# Editing a nanobody against a PIN domain nuclease

Our target is a PIN domain nuclease from Bacteroidota.

Target sequence: MEIICLDTSVLVEYYRSKDKSKSFWFALSMKYQFNIPAVVKYEILRGDKKKDKFWINIFEYISILPFDTECAEIASEIYQLLKGKNQLVGSDDIMIAATAKKNKLKIATVNSEHFYRIEGIKIISPKDLNL

Starting nanobody, numbered sequentially like the target: QVQLQESGGGLVQAGGSLRLSCAASGHTVSYLGMGWFRQAPGKEREFVGAISRREGSTSYADSVKDRFTISRDNAKNTVYLEMNNLKPEDTAVYYCAATFPLPGPVPAEELYGYWGQGTQVTVSS

This is the structural model for those sequences.
């Protein structure tokens, strides 16, 4: 099965869902395997004051993609292109996109507006799965 | 919503065998990671074994390894726990549980989002 990157929004939507079987992540799991960019792990853990065992276990079961020096170069390129078009997004989103781009992976997100202006990456949103 | 119903519990003599069933509704069982857990009186719930979604790889707690087998029947949308050479220490309420997006058999109960009500297994000496 094809491997894709999960954005923070996908994991949080699943975590908060009353019916996990209707979550976007469940629908994705019918077709894809998953990696998580390190920046997504950072975003989740900085908000996880109670150290929920759910997150501890998730990060043991899904591969984490590092943010390395090549990711930094790609993120800088994305930043300059978006700034030049007056279309900057948050720095965490740029770093997530750079990680996906380096690894040639699609990004699954419920916030497609954060990523669709970034050239060279492909997005999967709930609308793409008719959700 | 995924709903799980265990059945097949009861009283059995030590050395005997018993097969538990976990019928799933609301989703196709082959897309679910499924686990079996048990809780004896006065003890914490413990992992028994799990079967991965799709490929059906299995993992078991050391205490039941080689005695218990998990299998899946997609036509009946049901997962089974076949228990052989039962011992009095196997006496517990047995629960089935489901998780979705994860590969491989999952032993961590915190990752299971849906649980059955449990079925009692009593092993007499």
């Amino acid at each position: 099965m094809e491997i894709i990157c999960l954005d923070t929004s996908v994991l949080v939507e699943y975590y908060r869902s009353k019916d996990k079987s209707k979550s976007f992540w469940f629908a994705l799991s019918m077709k894809y395997q998953f990696n998580i960019p390190a920046v997504v792990k950072y975003e989740i853990l900085r908000g996880d004051k109670k150290k929920d065992k759910f997150w501890i276990n998730i990060f043991e079961y899904i591969s984490i993609l590092p943010f390395d020096t090549e990711c930094a170069e790609i993120a800088s390129e994305i930043y300059q292109l978006l700034k030049g078009k007056n279309q900057l997004v948050g720095s965490d989103d740029i770093m997530i996109a750079a990680t996906a781009k380096k690894n040639k992976l699609k990004i699954a997100t419920v916030n497609s507006e954060h990523f669709y202006r970034i050239e060279g990456i492909k997005i999967i949103s709930p609308k793409d799965l008719n959700l | 919503q995924v709903q799980l119903q265990e059945s097949g519990g009861g009283l059995v003599q030590a050395g005997g065998s018993l097969r538990l069933s976990c019928a799933a509704s609301g989703h196709t069982v082959s897309y679910l990671g499924m686990g079996w857990f048990r809780q004896a009186p006065g003890k914490e719930r413990e992992f028994v074994g799990a079967i991965s979604r799709r490929e059906g790889s299995t993992s078991y707690a050391d205490s039941v390894k080689d005695r218990f087998t998990i299998s899946r029947d997609n036509a009946k949308n049901t997962v089974y726990l076949e228990m052989n050479n039962l011992k009095p220490e196997d006496t517990a309420v047995y629960y089935c549980a489901a998780t979705f997006p994860l590969p491989g058999p999952v032993p961590a109960e915190e990752l299971y989002g849906y649980w059955g009500q449990g079925t009692q297994v009593t092993v007499s000496s």

Every structure and outcome we discuss is inferred from computer prediction, and none is measured.

## Trial 1: F100Y and P105L

We begin with F100Y and P105L in the nanobody's CDR3 loop, and the result is a predicted loss. Our comparison is always with the reference, the best design so far, which for now remains the starting sequence.

There, F100 rests against the target's K20, S21 and F26, while P105 only grazes its Y61. The variant has no reliable pose, so we cannot tell whether the added hydroxyl or the missing proline is responsible.

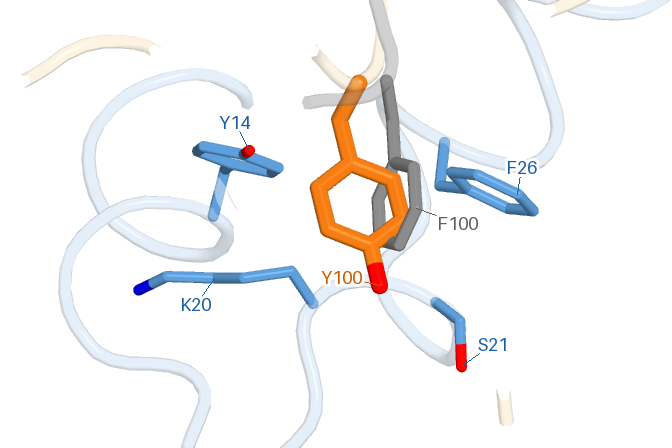
F100Y near the target's Y14, K20, S21 and F26, with the old side chain gray, the new one orange and target residues blue. In every panel, a dashed line is a polar contact in that particular model; the text follows the consensus of the predictions, so the two can differ.

## Trial 2: P101K and A108Q

Staying in CDR3, we try P101K with A108Q, and computed binding goes down sharply. In the reference, P101 lies against the target's Y14 and W25, and A108 against its N57. Again the model settles on no clear pose. A charged lysine may suit those aromatic rings poorly, but glutamine could also be too large for its place. We keep neither.

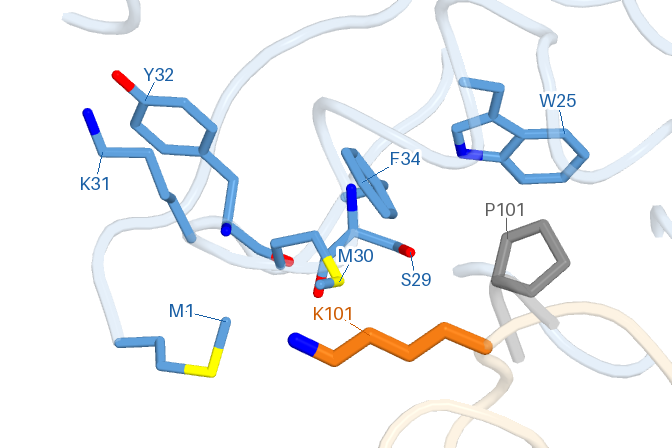
P101K, with the variant laid onto the earlier pose, near target residues including W25, S29, M30 and F34.

## Trial 3: P101V

Now take P101V alone: it is predicted to bind more tightly. Valine keeps proline's contacts with the target's Y14 and W25 and adds F26 and S29, although the nanobody's R53 stops packing against S29. A compact, branched hydrocarbon seems to fill this aromatic patch better. This becomes our reference.

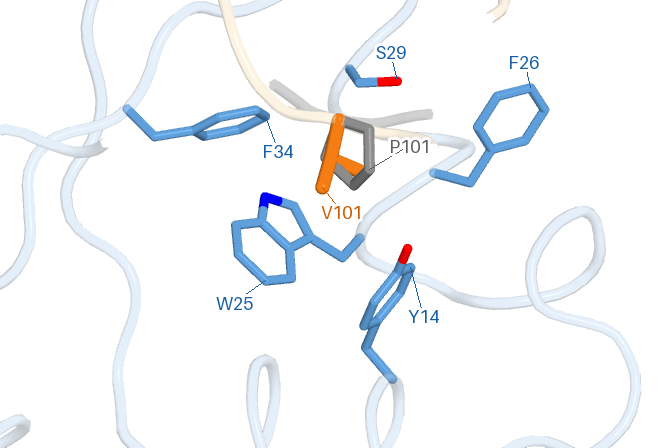
P101V among the target's Y14, W25, F26, S29 and F34.

## Trial 4: P107R

Further along CDR3, P107R gives a predicted gain. Proline leaned on the target's Y61, whereas arginine hydrogen-bonds to it through the backbone. The neighboring nanobody residue V106 now packs against Y61 too, and R53 regains its packing on S29.

Notice that no salt bridge appears. Proline restricts the backbone and lacks an amide hydrogen, so its removal may matter more than the new charge. We carry R107 forward.

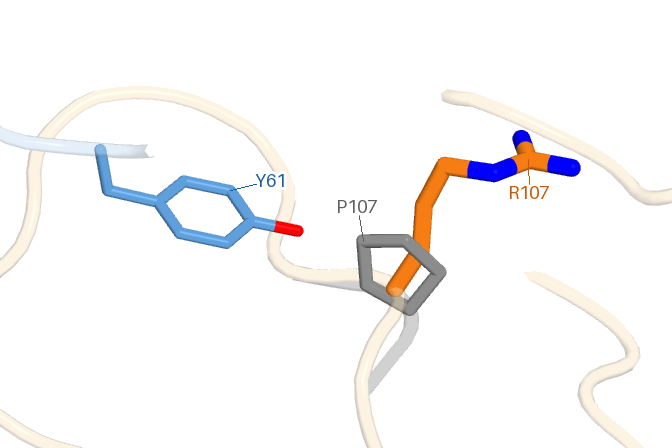
P107R beside the target's Y61.

## Trial 5: R54Y

Over in CDR2, R54Y leaves computed binding about the same. Arginine sat against the target's M1, and tyrosine merely brushes M1, S29 and M30. The nanobody's Y114 also loses its packing against the target's K20. Position 54 appears to contribute little with either side chain, and the reference keeps arginine.

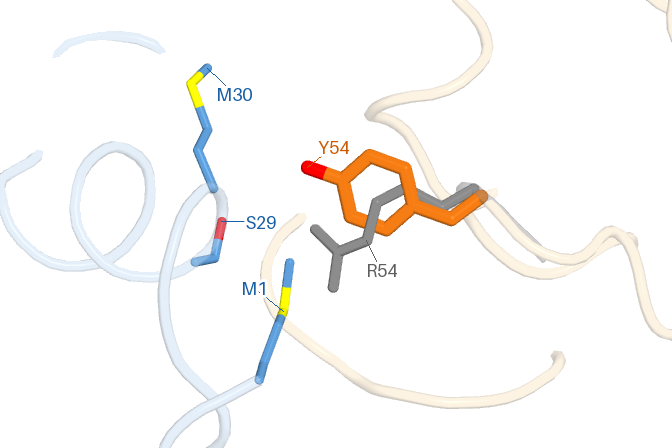
R54Y near the target's M1, S29 and M30.

## Trial 6: P105L

We return to P105L, this time by itself, and see a large predicted loss. Both proline and leucine hardly reach the target's Y61, so direct contact explains little. But look earlier in CDR3: F100 loses the target's Y14, and V101 loses F26. This proline plausibly holds the loop in a shape that positions other residues, and it stays.

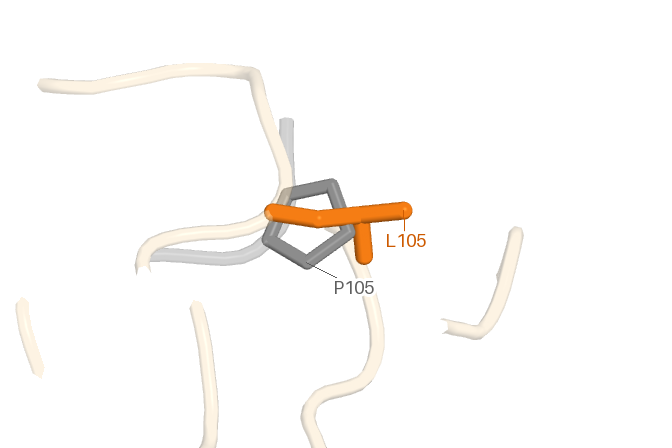
P105L, with no target residue close enough to be drawn.

## Trial 7: L111E

With L111E, also in CDR3, the nanobody is a poorer predicted binder. Leucine nestles among the target's F54, N57, I58 and Y61. Glutamate keeps F54 and N57, even hydrogen-bonding to the latter, but gives up I58 and Y61. Elsewhere, the nanobody's V101 parts from S29 and its Y114 from K20.

The new hydrogen bond apparently cannot pay for putting a charge on a largely hydrophobic surface. We retain leucine.

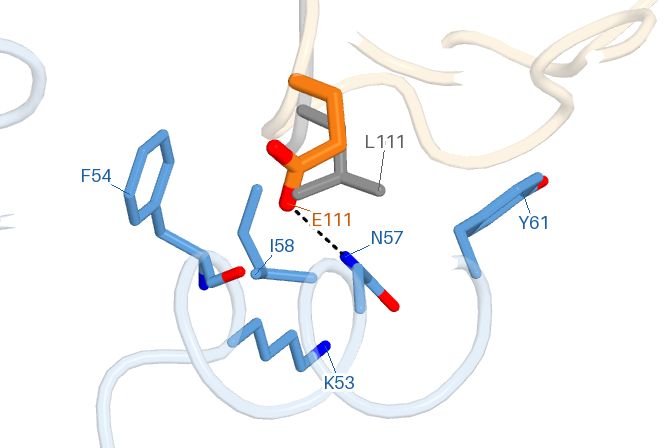
L111E with the target's K53, F54, N57, I58 and Y61.

## Trial 8: V101M

Next comes V101M, which is predicted to bind much more weakly. Methionine still meets the target's Y14, W25 and S29, but misses F26. The nanobody's L32 also loses F26, and its R53 lets go of S29, although Y114 gains a hydrogen bond to the target's S21 backbone.

Being hydrophobic is evidently not enough here. The longer chain may nudge neighboring loops out of place, so valine remains.

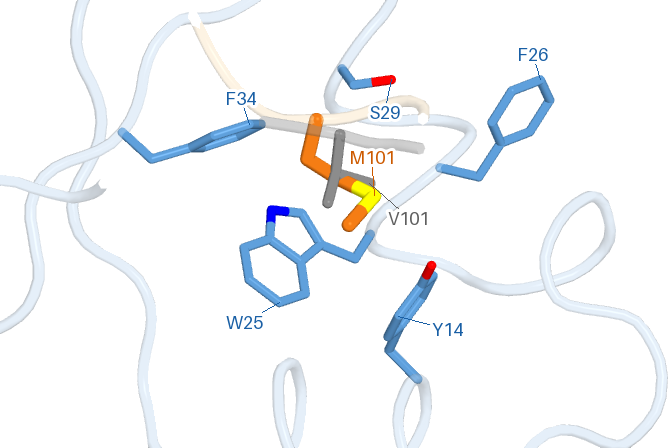
V101M among the target's Y14, W25, F26, S29 and F34.

## Trial 9: L32P

What about L32P, in CDR1? Computed binding falls steeply. Leucine touched the target's F26, and proline makes no consistent contact. Around it, the nanobody's R53 releases S29, its F100 trades packing on S21 for a backbone hydrogen bond to S29, and its Y114 settles against S21.

Proline probably both removes useful packing and distorts the loop. The reference is unchanged.

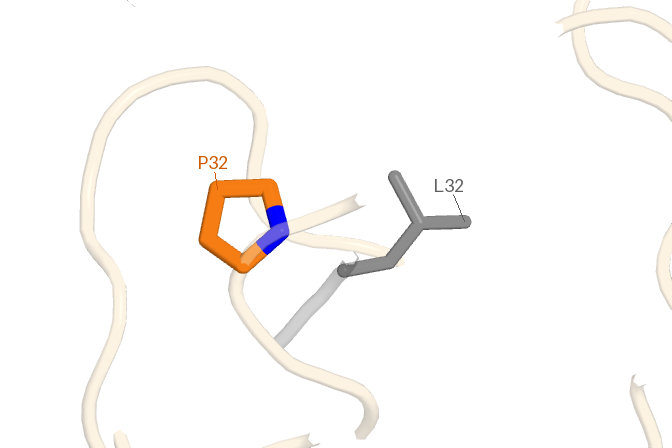
L32P, with the old binder laid onto the new pose and no target residue close enough to be drawn.

## Trial 10: R53K

The CDR2 change R53K makes no appreciable difference to predicted binding. Arginine packs against the target's S29 and hydrogen-bonds to both its side chain and its backbone. Lysine retains only the side-chain bond, while the nanobody's V101 loses F26 and its Y114 stops packing on K20.

Either long hydrogen-bond donor seems adequate, and we stay with arginine.

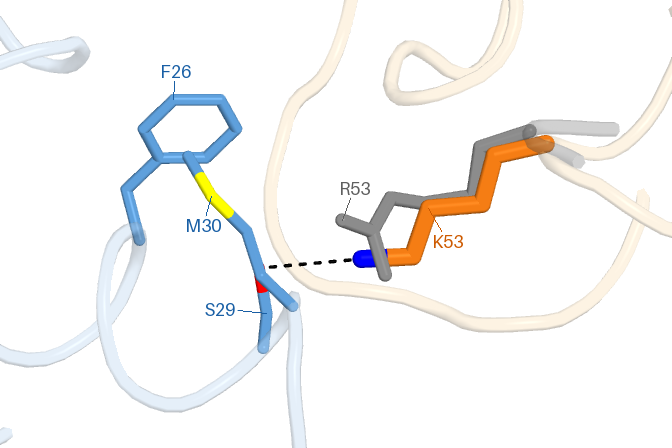
R53K near the target's F26, S29 and M30.

## Trial 11: L102D

Back in CDR3, L102D brings a large predicted loss. Leucine sat among the target's W25, I58, Y61 and I62, while aspartate only skims Q33, Y61 and I62. The whole pose shifts: the nanobody's R53 leaves S29 and F100 leaves K20, as its V2, F100 and V101 find F26, S29 and Y61, respectively.

Burying a carboxylate among these hydrophobic residues would be costly, which may explain the move. We discard the change.

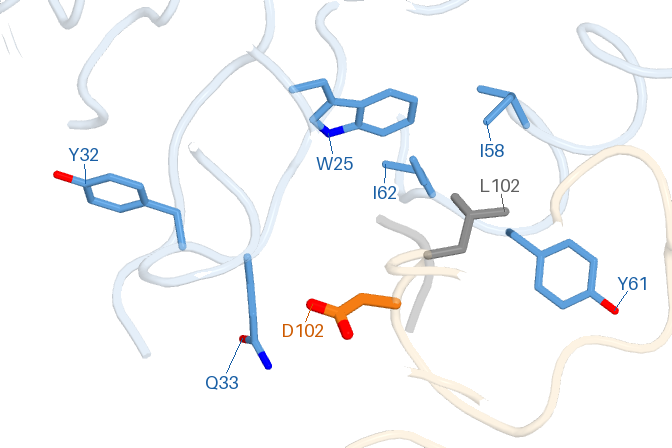
L102D near target residues including W25, Q33, I58, Y61 and I62.

## Trial 12: L102F and Y114R

Now we pair L102F with Y114R, both in CDR3, and get a far better predicted binder. Phenylalanine keeps leucine's contacts with the target's I58, Y61 and I62, but not W25. Y114 had hydrogen-bonded to the target's D19 and K20 backbone and packed on K20, whereas arginine has no steady partner. The nanobody's V101 also loses S29.

So the contacts alone do not explain the gain. A broad ring may cover the hydrophobic patch better, but we cannot credit either change separately. Both enter the reference.

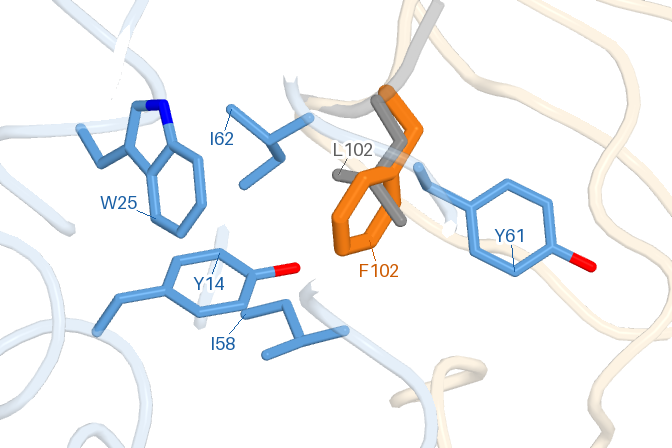
L102F with the target's Y14, W25, I58, Y61 and I62.

## Trial 13: L111I

With L111I, computed binding goes down. Isoleucine holds on to the target's N57 and Y61 but loses F54 and I58, while the nanobody's V101 recovers S29. These side chains are isomers, so shape is the likely issue: leucine branches farther from the backbone and seems to reach further across this surface. Leucine stays.

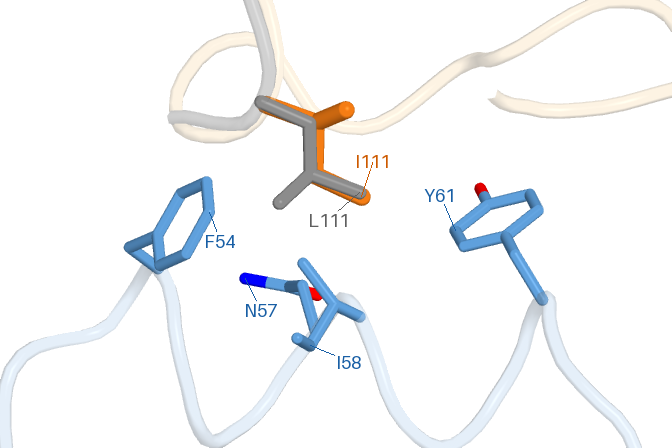
L111I against the target's F54, N57, I58 and Y61.

## Trial 14: R53F and E110V

Combining R53F in CDR2 with E110V in CDR3 gives a design predicted to bind far more weakly. In the reference, R53 hydrogen-bonds to the target's S29, and E110 lies against its K53 while hydrogen-bonding to N57. Neither new side chain can make such bonds. That is a plausible cause, but with no dependable pose we cannot divide the blame. Both changes are dropped.

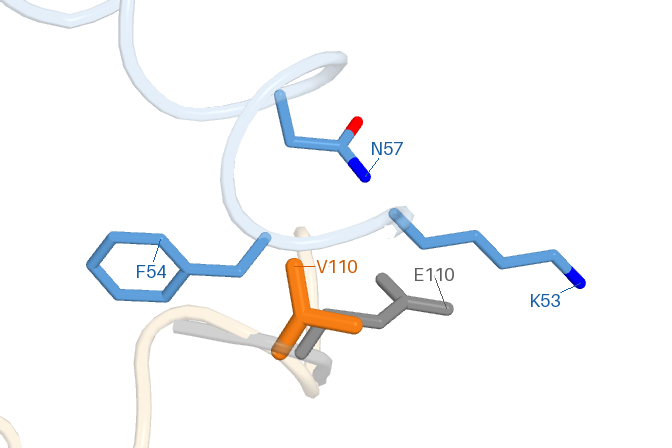
E110V, with the variant laid onto the earlier pose, near the target's K53, F54 and N57.

## Trial 15: Y31F and R53K

When we put Y31F in CDR1 together with R53K, predicted binding is essentially unchanged. Phenylalanine rests on the target's M30 as tyrosine did, and lysine preserves the hydrogen bond to its S29. The tyrosine hydroxyl therefore looks dispensable, but we leave the reference as it is.

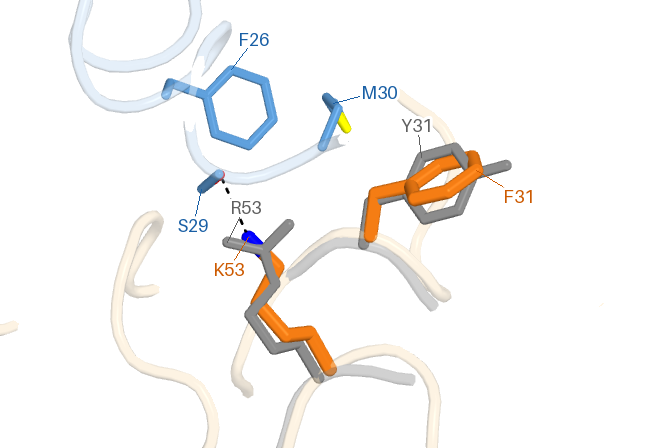
R53K and Y31F near the target's F26, S29 and M30.

## Trial 16: V101Y

For V101Y, the predicted loss is large. Tyrosine keeps the target's Y14 and W25, loses F26, and extends to F34, I58 and I62. So touching more of the target need not help. The ring may crowd the nanobody's F102, which also uses I58 and I62. As with methionine, this site seems to resist a larger side chain, and we keep valine.

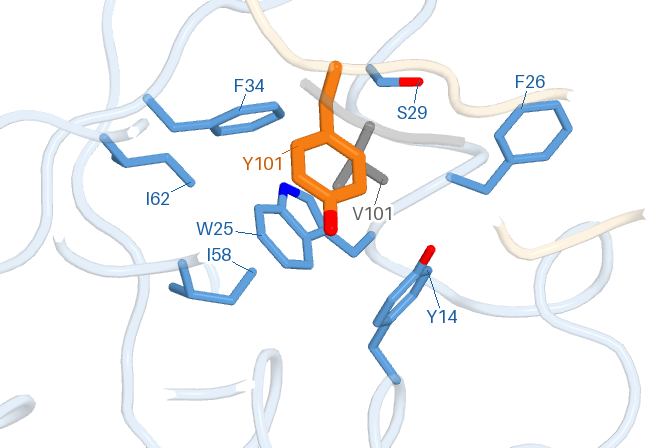
V101Y among target residues including Y14, W25, F34, I58 and I62.

## Trial 17: F102Y and L111K

With F102Y and L111K together, computed binding drops heavily. In the reference, F102 and L111 share the target's I58 and Y61, with F102 also on I62 and L111 on F54 and N57. The variant has no trustworthy pose. Adding a hydroxyl and a charge to this hydrophobic surface is a likely problem, though we cannot separate their effects. Neither is kept.

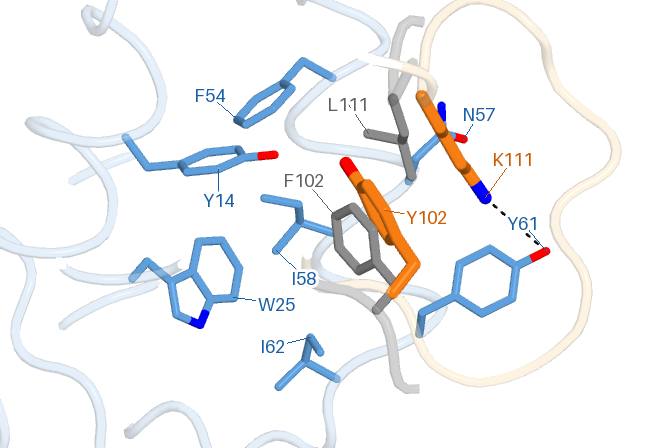
F102Y and L111K near target residues including F54, N57, I58, Y61 and I62.

## What this target wants

Our best design comes from trial 12. It carries P101V, L102F, P107R and Y114R, has a confidently modelled interface, and is predicted to bind much more tightly than the starting nanobody.

Final sequence: QVQLQESGGGLVQAGGSLRLSCAASGHTVSYLGMGWFRQAPGKEREFVGAISRREGSTSYADSVKDRFTISRDNAKNTVYLEMNNLKPEDTAVYYCAATFVFPGPVRAEELYGRWGQGTQVTVSS

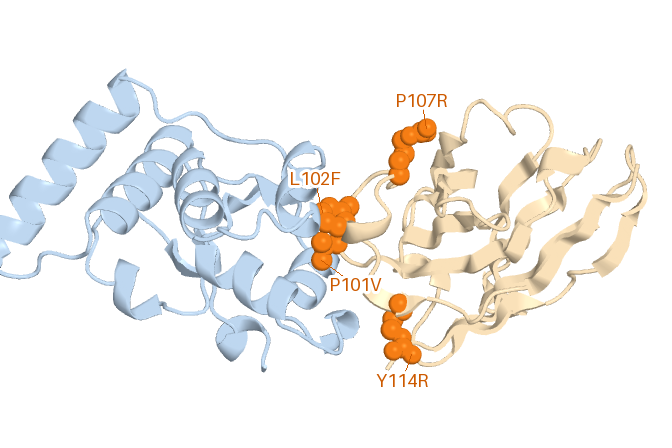
The whole final complex, with the target pale blue, the binder pale orange and the side chains that differ from the start as orange spheres.

The predictions favor a hydrophobic CDR3 fitted closely to the target's helices. F100 and a compact valine at 101 cover the target's Y14 and F26, with valine also against W25. Position 102 takes a nonpolar side chain against the target's I58, Y61 and I62, and the best design pairs phenylalanine there with R114. Position 111 prefers leucine, spanning the target's F54, N57, I58 and Y61.

Around this core, they favor keeping the nanobody's L32 and P105, and arginine over proline at 107 for a backbone hydrogen bond to the target's Y61. Arginine or lysine at 53 can bond to the target's S29, and E110 to its N57, though the need for those bonds is less certain. Positions 31 and 54 tolerate the replacements tried.

What they disfavor is bulk at 101, acidic residues at 102 or 111, isoleucine at 111, proline at 32 and leucine at 105.